# Substitutions in a minibinder against a bacterial Bro-N domain-containing protein

The target is a Bro-N domain-containing protein from Bacteria.

Target sequence: MINEIVLFEANDKSIILPVKVSSDNVWLNRIQMAELFNRDVKTIGKHIANALKEEVDSSVVAKFATTASDGKIYQVDYYSLDMIISVGYRVKSERGVEFRRWANNVLKYLSCVDNNDC

Starting binder sequence: SRAIKKRIKRLVLRIVSAIYEKALKIGNKEAARANVELGKGFFEAKGLTFIELMEKFYKDVLELLKNFPALGNDPKIQKLAKELKEEIEKLKQ

Co-folded model of the target and the binder:
């Protein structure tokens, strides 16, 4: 599975996030979610943990190989759109709605097979 | 065909990703912003057929590469752009 990077920009242009995009989902790590929602990473981590306890779908978490600034490859936890939306709701951030709309446009494109309906 | 469209969709993502990676490597914020606008123009486009959208995207990629020679001279980006043009032409046949 290839993970490509597509840039998301918030409506107020305060942030640009490099989002990992697979064939059927978008993915952010904890640091990126903290930036998206303007919350500290510890708060994001608590909400992720609570969402996992209350949501049984483990498919919202994946590990991706990430090249760090030192050139080494690390396995980093990433969270799919359903988790991102859930966290955004829990922190009452409008950025969750903005991100969902953007992600839906990207994913709709990937699922569309009809010339006239894209 | 649907197979060609699938390959084109993947090529679009690979091009956007390759431009981001190169812009990051050379530290060019203007190139990164241009990549954001490229994606917006593509993923938020309305009222275009698939072929019209792909041709618009290809034209926008060429313009971006012309404005940023370090990106335009990158062999990976050049190869991906060439592959995209070839797949679009197959779809038009």
């Amino acid at each position: 599975m290839i993970n490509e990077i597509v840039l998301f920009e918030a409506n107020d242009k305060s942030i640009i996030l490099p989002v990992k995009v697979s064939s059927d989902n978008v993915w952010l790590n904890r640091i990126q979610m903290a930036e998206l929602f303007n919350r500290d990473v510890k708060t994001i981590g608590k909400h992720i943990a609570n969402a996992l306890k209350e949501e049984v779908d483990s498919s919202v978490v994946a590990k991706f190989a990430t090249t760090a600034s030192d050139g080494k490859i690390y396995q980093v936890d990433y969270y799919s759109l359903d988790m991102i939306i859930s966290v955004g709701y829990r922190v009452k951030s409008e950025r969750g709605v903005e991100f969902r709309r953007w992600a839906n446009n990207v994913l709709k494109y990937l699922s569309c097979v009809d010339n006239n309906d894209c | 065909s649907r197979a060609i469209k699938k390959r084109i969709k993947r090529l679009v993502l690979r091009i956007v990703s390759a431009i981001y990676e190169k812009a990051l490597k050379i530290g060019n914020k203007e190139a990164a912003r241009a990549n954001v606008e490229l994606g917006k123009g593509f993923f938020e486009a309305k009222g275009l057929t698939f072929i019209e959208l792909m041709e618009k995207f290809y034209k926008d990629v060429l313009e971006l590469l012309k404005n940023f020679p370090a990106l335009g001279n990158d062999p990976k980006i050049q190869k991906l752009a060439k592959e995209l043009k070839e797949e679009i032409e197959k779809l038009k046949q």

All structures and binding effects here are computed rather than measured, so experiments might show otherwise.

## Contacts with target I2, E9 and the surface around Y109

Round 1 tests R10M in binder helix 1, where the arginine rests against target I2. The predicted effect on binding is unfavorable, and the starting sequence remains the working design. The variant cannot be placed reliably on the target, so its contacts offer no explanation.

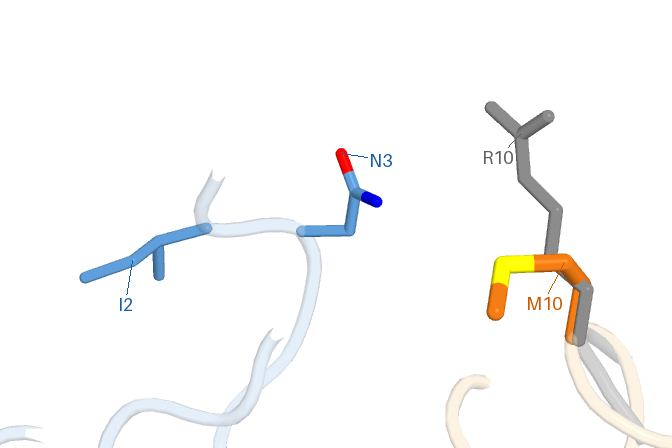
Binder R10M near target I2 and N3, with the old side chain in gray, the new one in orange and target residues in blue. Here and below, any dashes link polar atoms that lie close in one sampled model; the text follows the consensus of the predictions, so the two can differ.

Round 2 introduces E37A+F43V in binder helix 2. E37 lies near the like charge of target E9, while F43 lies against target V6, V106 and Y109. The variant is predicted to bind less tightly than the working design and is set aside. No dependable bound structure emerges. Removing a large ring from a hydrophobic patch may outweigh any relief of repulsion, although the two effects are not separated.

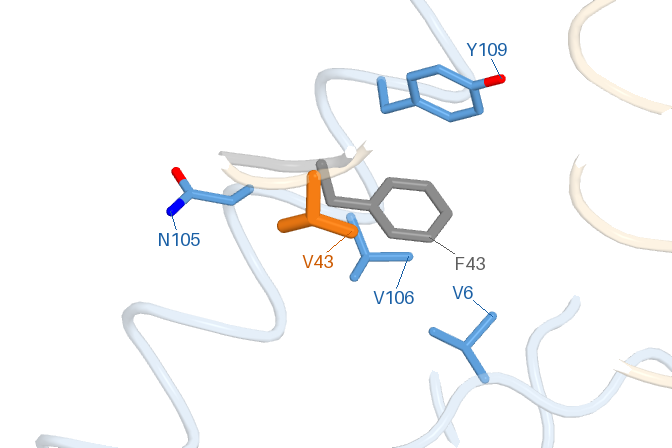
Binder F43V with target V6, N105, V106 and Y109.

Round 3 makes M54H in binder helix 3, where methionine only grazes target Y109. In this variant, modelled recognition of the target is far better, and M54H joins the working design. The histidine lies against target Y109 and hydrogen-bonds to it, while binder F50 loses its packing with target N115. A compact polar ring probably suits tyrosine, which offers both an aromatic surface and hydrogen-bonding groups.

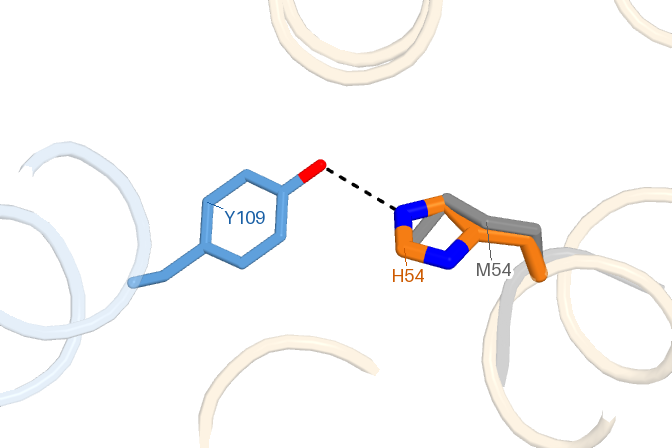
Binder M54H beside target Y109.

Round 4 combines F43L+H54Y. Binder F43 covers target V6, V106 and Y109, and binder H54 is hydrogen-bonded to that tyrosine. The computed effect on binding is strongly unfavorable, so F43 and H54 stay. The variant's position on the target is uncertain. Leucine may cover the patch less fully, or tyrosine may be too large for the histidine's site, but neither can be blamed individually.

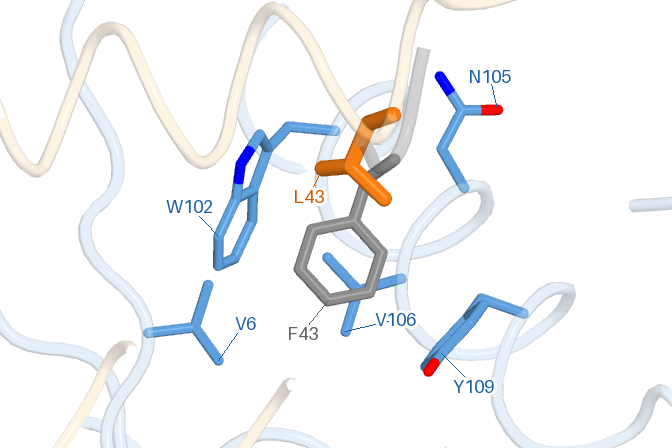
Binder F43L with target V6, W102, N105, V106 and Y109.

Round 5 tests K9Q in binder helix 1, where the working design's lysine leans on target Y109. The variant is expected to bind more tightly, and K9Q is carried forward. Glutamine keeps that contact, hydrogen-bonds to the backbone of target Y109 and reaches target V113. Binder K6 also gains contact with target V113 and a salt bridge to target D114. The neutral amide appears to seat this part of the binder better against the target helix.

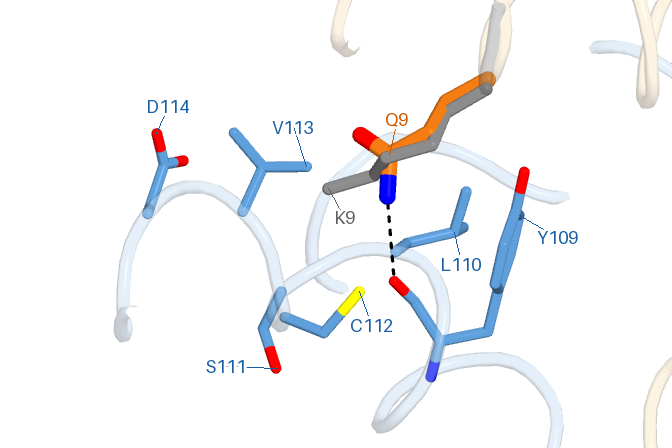
Binder K9Q alongside target residues Y109 through D114.

Round 6 makes V12I in binder helix 1, where valine has only marginal contact with target Y109. Predicted recognition of the target is essentially unchanged, and V12 stays. Isoleucine meets the tyrosine just as lightly, suggesting that the extra carbon buries little additional surface.

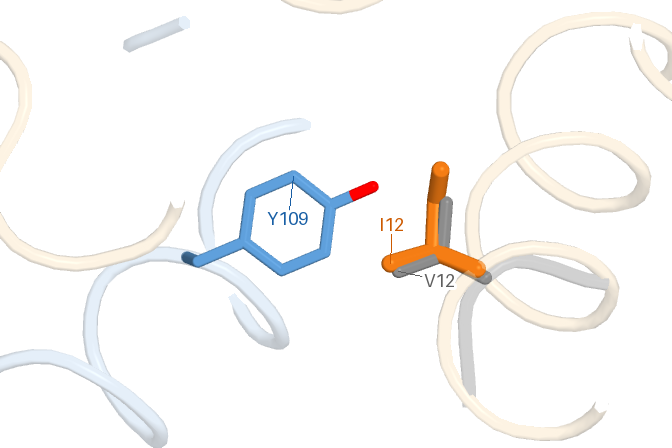
Binder V12I next to target Y109.

## Binder helix 2 near target N105 and E9

Round 7 introduces E44M in binder helix 2, where glutamate brushes target N105. The modelled effect on binding is about neutral, and the substitution is not adopted. Methionine likewise only skims target N105, so this position is probably too peripheral for a hydrophobic side chain to add much.

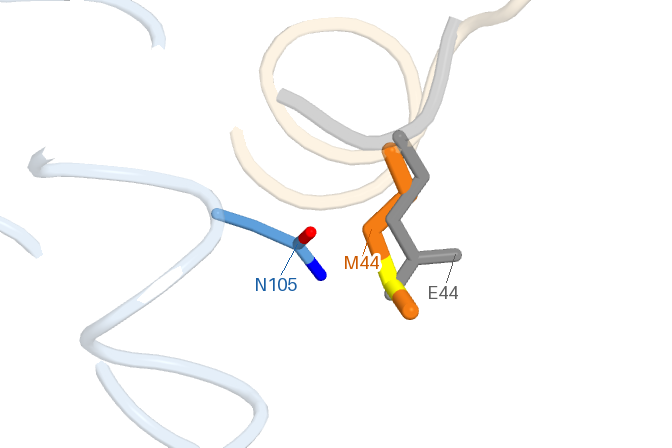
Binder E44M near target N105.

Round 8 tests K40Q in the same helix. The lysine forms a salt bridge with target E9 but also sits near the positive charge of target K13. The variant is predicted to bind about as tightly as the working design, which keeps K40. Glutamine makes only slight contact with target E9, and the close approach of binder E37 to that glutamate disappears. The lost attraction and the relieved repulsion may roughly cancel.

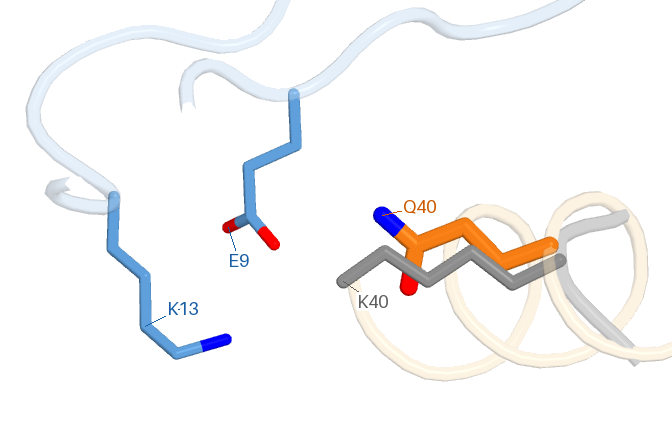
Binder K40Q with target E9 and K13.

## Binder helix 1 along the target strand and helix

Round 9 combines L13H+Y20I in binder helix 1. L13 contacts target E4 and L110, while Y20 spreads over target I5, L7 and P18. In this variant, computed recognition is far poorer, and both substitutions are dropped. Binder H13 touches target E4, Y109 and L110, and binder I20 touches target I5, V6 and L7 but does not reach P18. Binder R14 also loses contact with target E4. Partial burial of a polar ring and loss of the broad tyrosine surface are both plausible causes.

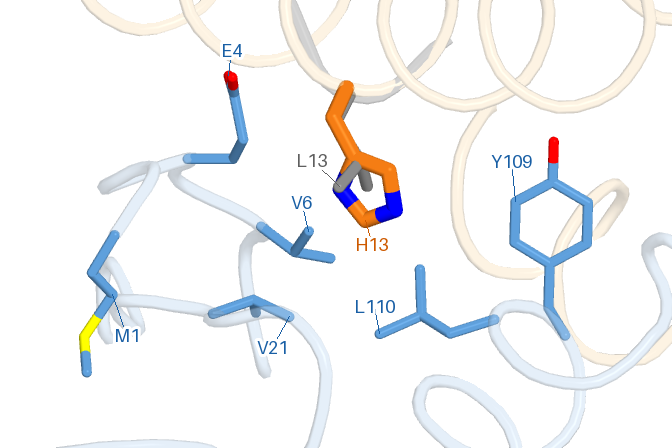
Binder L13H among target M1, E4, V6, V21, Y109 and L110.

Round 10 makes Q9K+K25G in binder helix 1. Q9 hydrogen-bonds to the backbone of target Y109 and contacts target Y109 and V113, whereas K25 has no persistent target partner. The predicted effect on binding is unfavorable, and the working design is unchanged. The restored lysine still rests on target Y109 but bonds to the backbone of target C112. Binder K5 and K6 lose contact with target V113, and the salt bridge from K6 to target D114 breaks. This largely reverses the contact gains of round 5, which points to position 9, though glycine could also destabilize the helix.

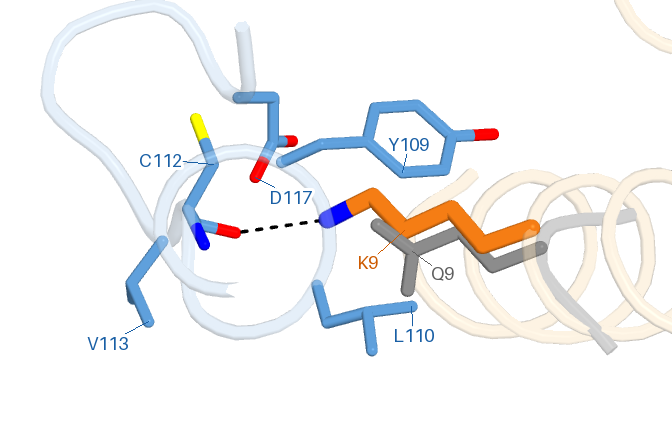
Binder Q9K with target Y109, L110, C112, V113 and D117.

Round 11 tests R14K in binder helix 1, where arginine lies against target E4. The variant is expected to bind about as tightly as the working design, and R14 stays. Lysine keeps the positive charge but scarcely reaches the glutamate, suggesting that close packing at this position contributes little.

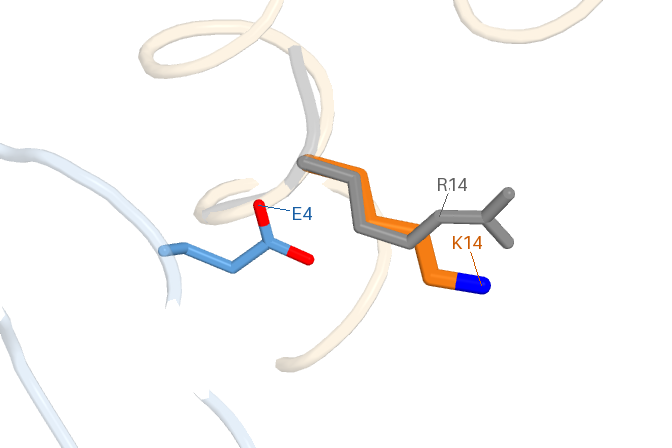
Binder R14K beside target E4.

Round 12 introduces L13F, replacing the binder leucine that contacts target E4 and L110. Modelled recognition of the target is poorer, and leucine is retained. Phenylalanine keeps both partners and adds target V6 and Y109, while binder R10, V16 and Y20 gain contacts with target E4, L7 and I16, respectively. However, binder S17 loses its hydrogen bond and packing with target E4, and binder K6 loses its salt bridge to target D114. The larger ring seems to gain surface contact at the expense of more useful polar interactions.

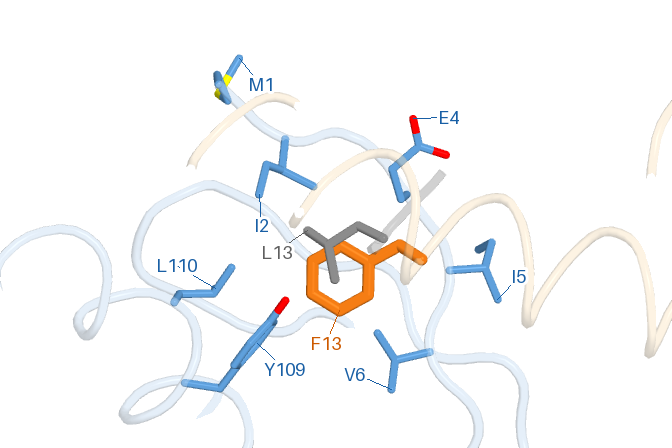
Binder L13F with nearby target residues, including E4, V6, Y109 and L110.

## The target strand surface at L7, E9 and I16

Round 13 makes V36K in binder helix 2, where valine nestles against target L7, E9 and I16. The computed effect on binding is strongly unfavorable, and V36 stays. Lysine keeps these neighbors and forms a salt bridge with target E9, but the binder shifts. Binder Q9 gains contact and a hydrogen bond with target L110, and binder L48 forms a backbone hydrogen bond with target C118. Meanwhile, binder K6 loses its salt bridge to target D114, binder L13 leaves target L110, and binder S17 loses its hydrogen bond to target E4. A long charged side chain probably cannot fit here without disturbing the wider interface.

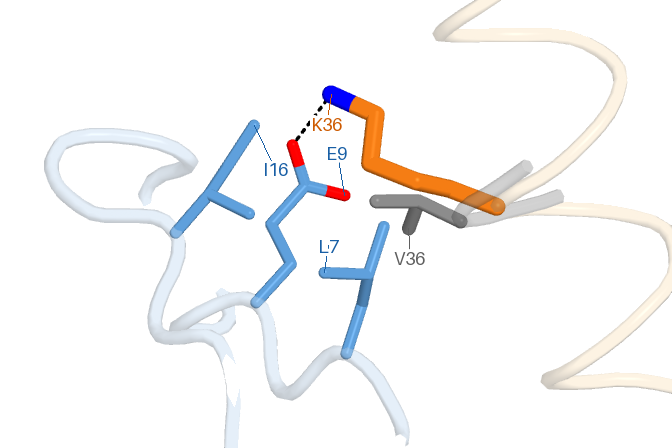
Binder V36K against target L7, E9 and I16.

## The target's C-terminal helix and tail

Round 14 tests Q9W, replacing the binder glutamine that touches target Y109 and V113 and hydrogen-bonds to the Y109 backbone. The variant is predicted to bind far less tightly than the working design and is set aside. Tryptophan contacts target I2, Y109 and L110 without making that hydrogen bond, and neither it nor binder K5 rests against target V113. The bulky ring apparently cannot replace a well-placed amide.

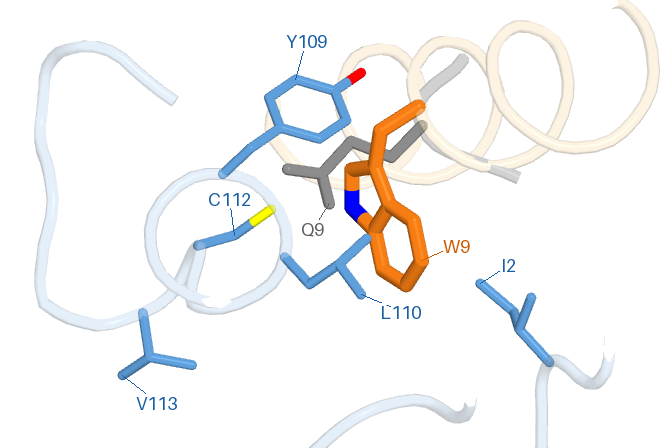
Binder Q9W with target I2, Y109, L110, C112 and V113.

Round 15 introduces F50Y in binder helix 3, where phenylalanine now lies against target C118. Predicted recognition is about the same, and F50 stays. Tyrosine preserves the contact, although binder Q9 loses its packing with target V113. The shared aromatic ring probably suffices at the target's tail, with no evident benefit from the hydroxyl.

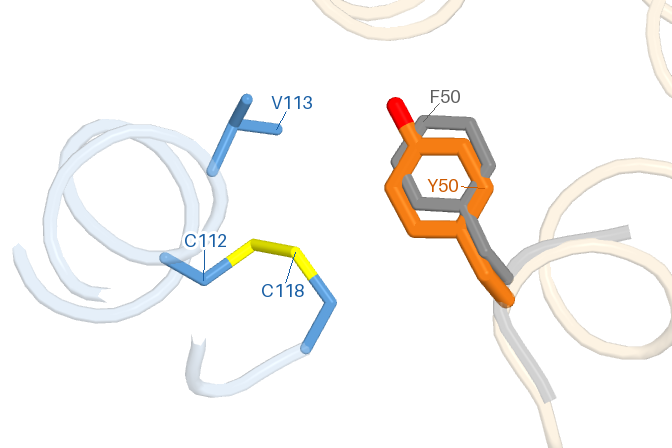
Binder F50Y near target C112, V113 and C118.

Round 16 makes K6E in binder helix 1. The lysine lies along target V113 and forms a salt bridge with target D114. The modelled effect on binding is unfavorable, so K6 is retained. Glutamate only grazes target V113, the salt bridge is gone, and binder Q9 also loses its hold on that valine. Reversing the charge likely removes a useful attraction to the target's aspartate.

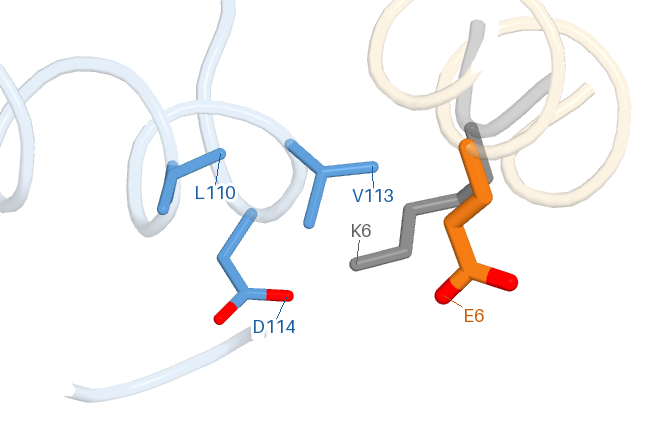
Binder K6E with target L110, V113 and D114.

## The target strand from I5 to L7

Round 17 combines V16L+A32I. V16, in binder helix 1, lightly contacts target I5 and V6, while A32, in binder helix 2, just reaches target L7. The variant is expected to bind more tightly than the working design, and both substitutions are carried forward. Binder L16 settles against target V6, whereas binder I32 makes only glancing contact with target L7 and I16. Fuller hydrophobic packing along the strand is a likely reason, but neither substitution is tested alone.

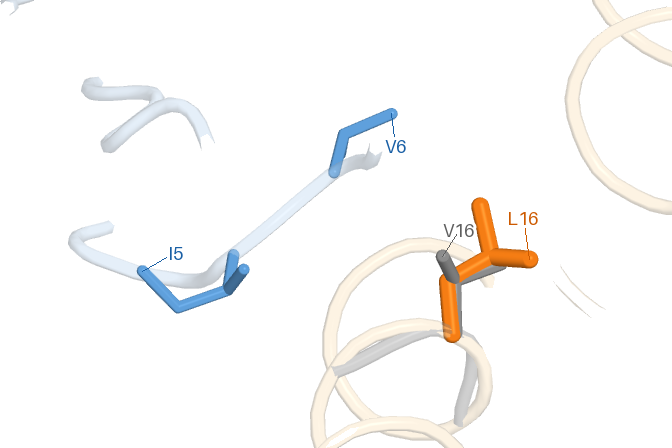
Binder V16L beside target I5 and V6.

## The interface as a whole

The best design overall carries K9Q+V16L+A32I+M54H. It is predicted to bind far better than the starting design, and its interface is modelled with confidence.

Final binder sequence: SRAIKKRIQRLVLRILSAIYEKALKIGNKEAIRANVELGKGFFEAKGLTFIELHEKFYKDVLELLKNFPALGNDPKIQKLAKELKEEIEKLKQ

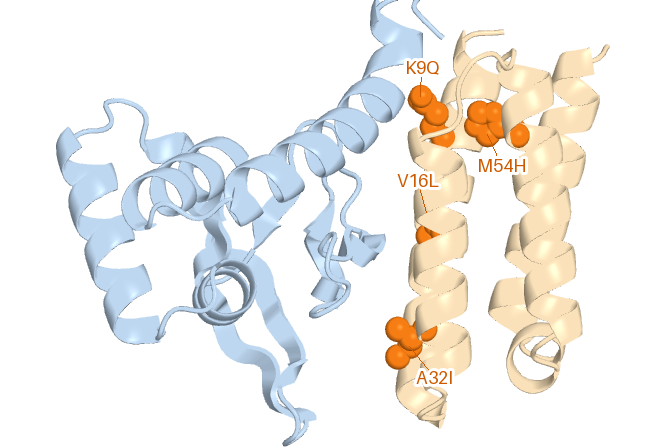
The final complex, with the target in pale blue, the binder in pale orange and side chains that differ from the start as orange spheres.

The predictions favor a binder that engages the target's N-terminal strand and C-terminal helix together. Around target Y109, they favor polar groups that both pack and hydrogen-bond: histidine at binder position 54 and glutamine at position 9. Lysine at binder position 6 complements target D114. Phenylalanine at binder position 43 covers target V6, V106 and Y109, although support for it comes only from paired substitutions.

Along the strand, the predictions favor aliphatic side chains of suitable size, with leucine at binder position 13, valine at 36, and leucine at 16 together with isoleucine at 32. The favored arrangement also keeps binder S17 hydrogen-bonded to target E4 and the I5 backbone, and binder Y20 spread over target I5, L7 and P18. The substitutions tried at binder positions 12, 14, 40, 44 and 50 make little predicted difference.

The predictions disfavor bulky aromatic rings at binder positions 9 and 13, a negative charge at 6, methionine at 10 and a long charged side chain at 36. Against this target, added packing or a new salt bridge is not expected to help when it displaces the polar contacts with target E4 and D114.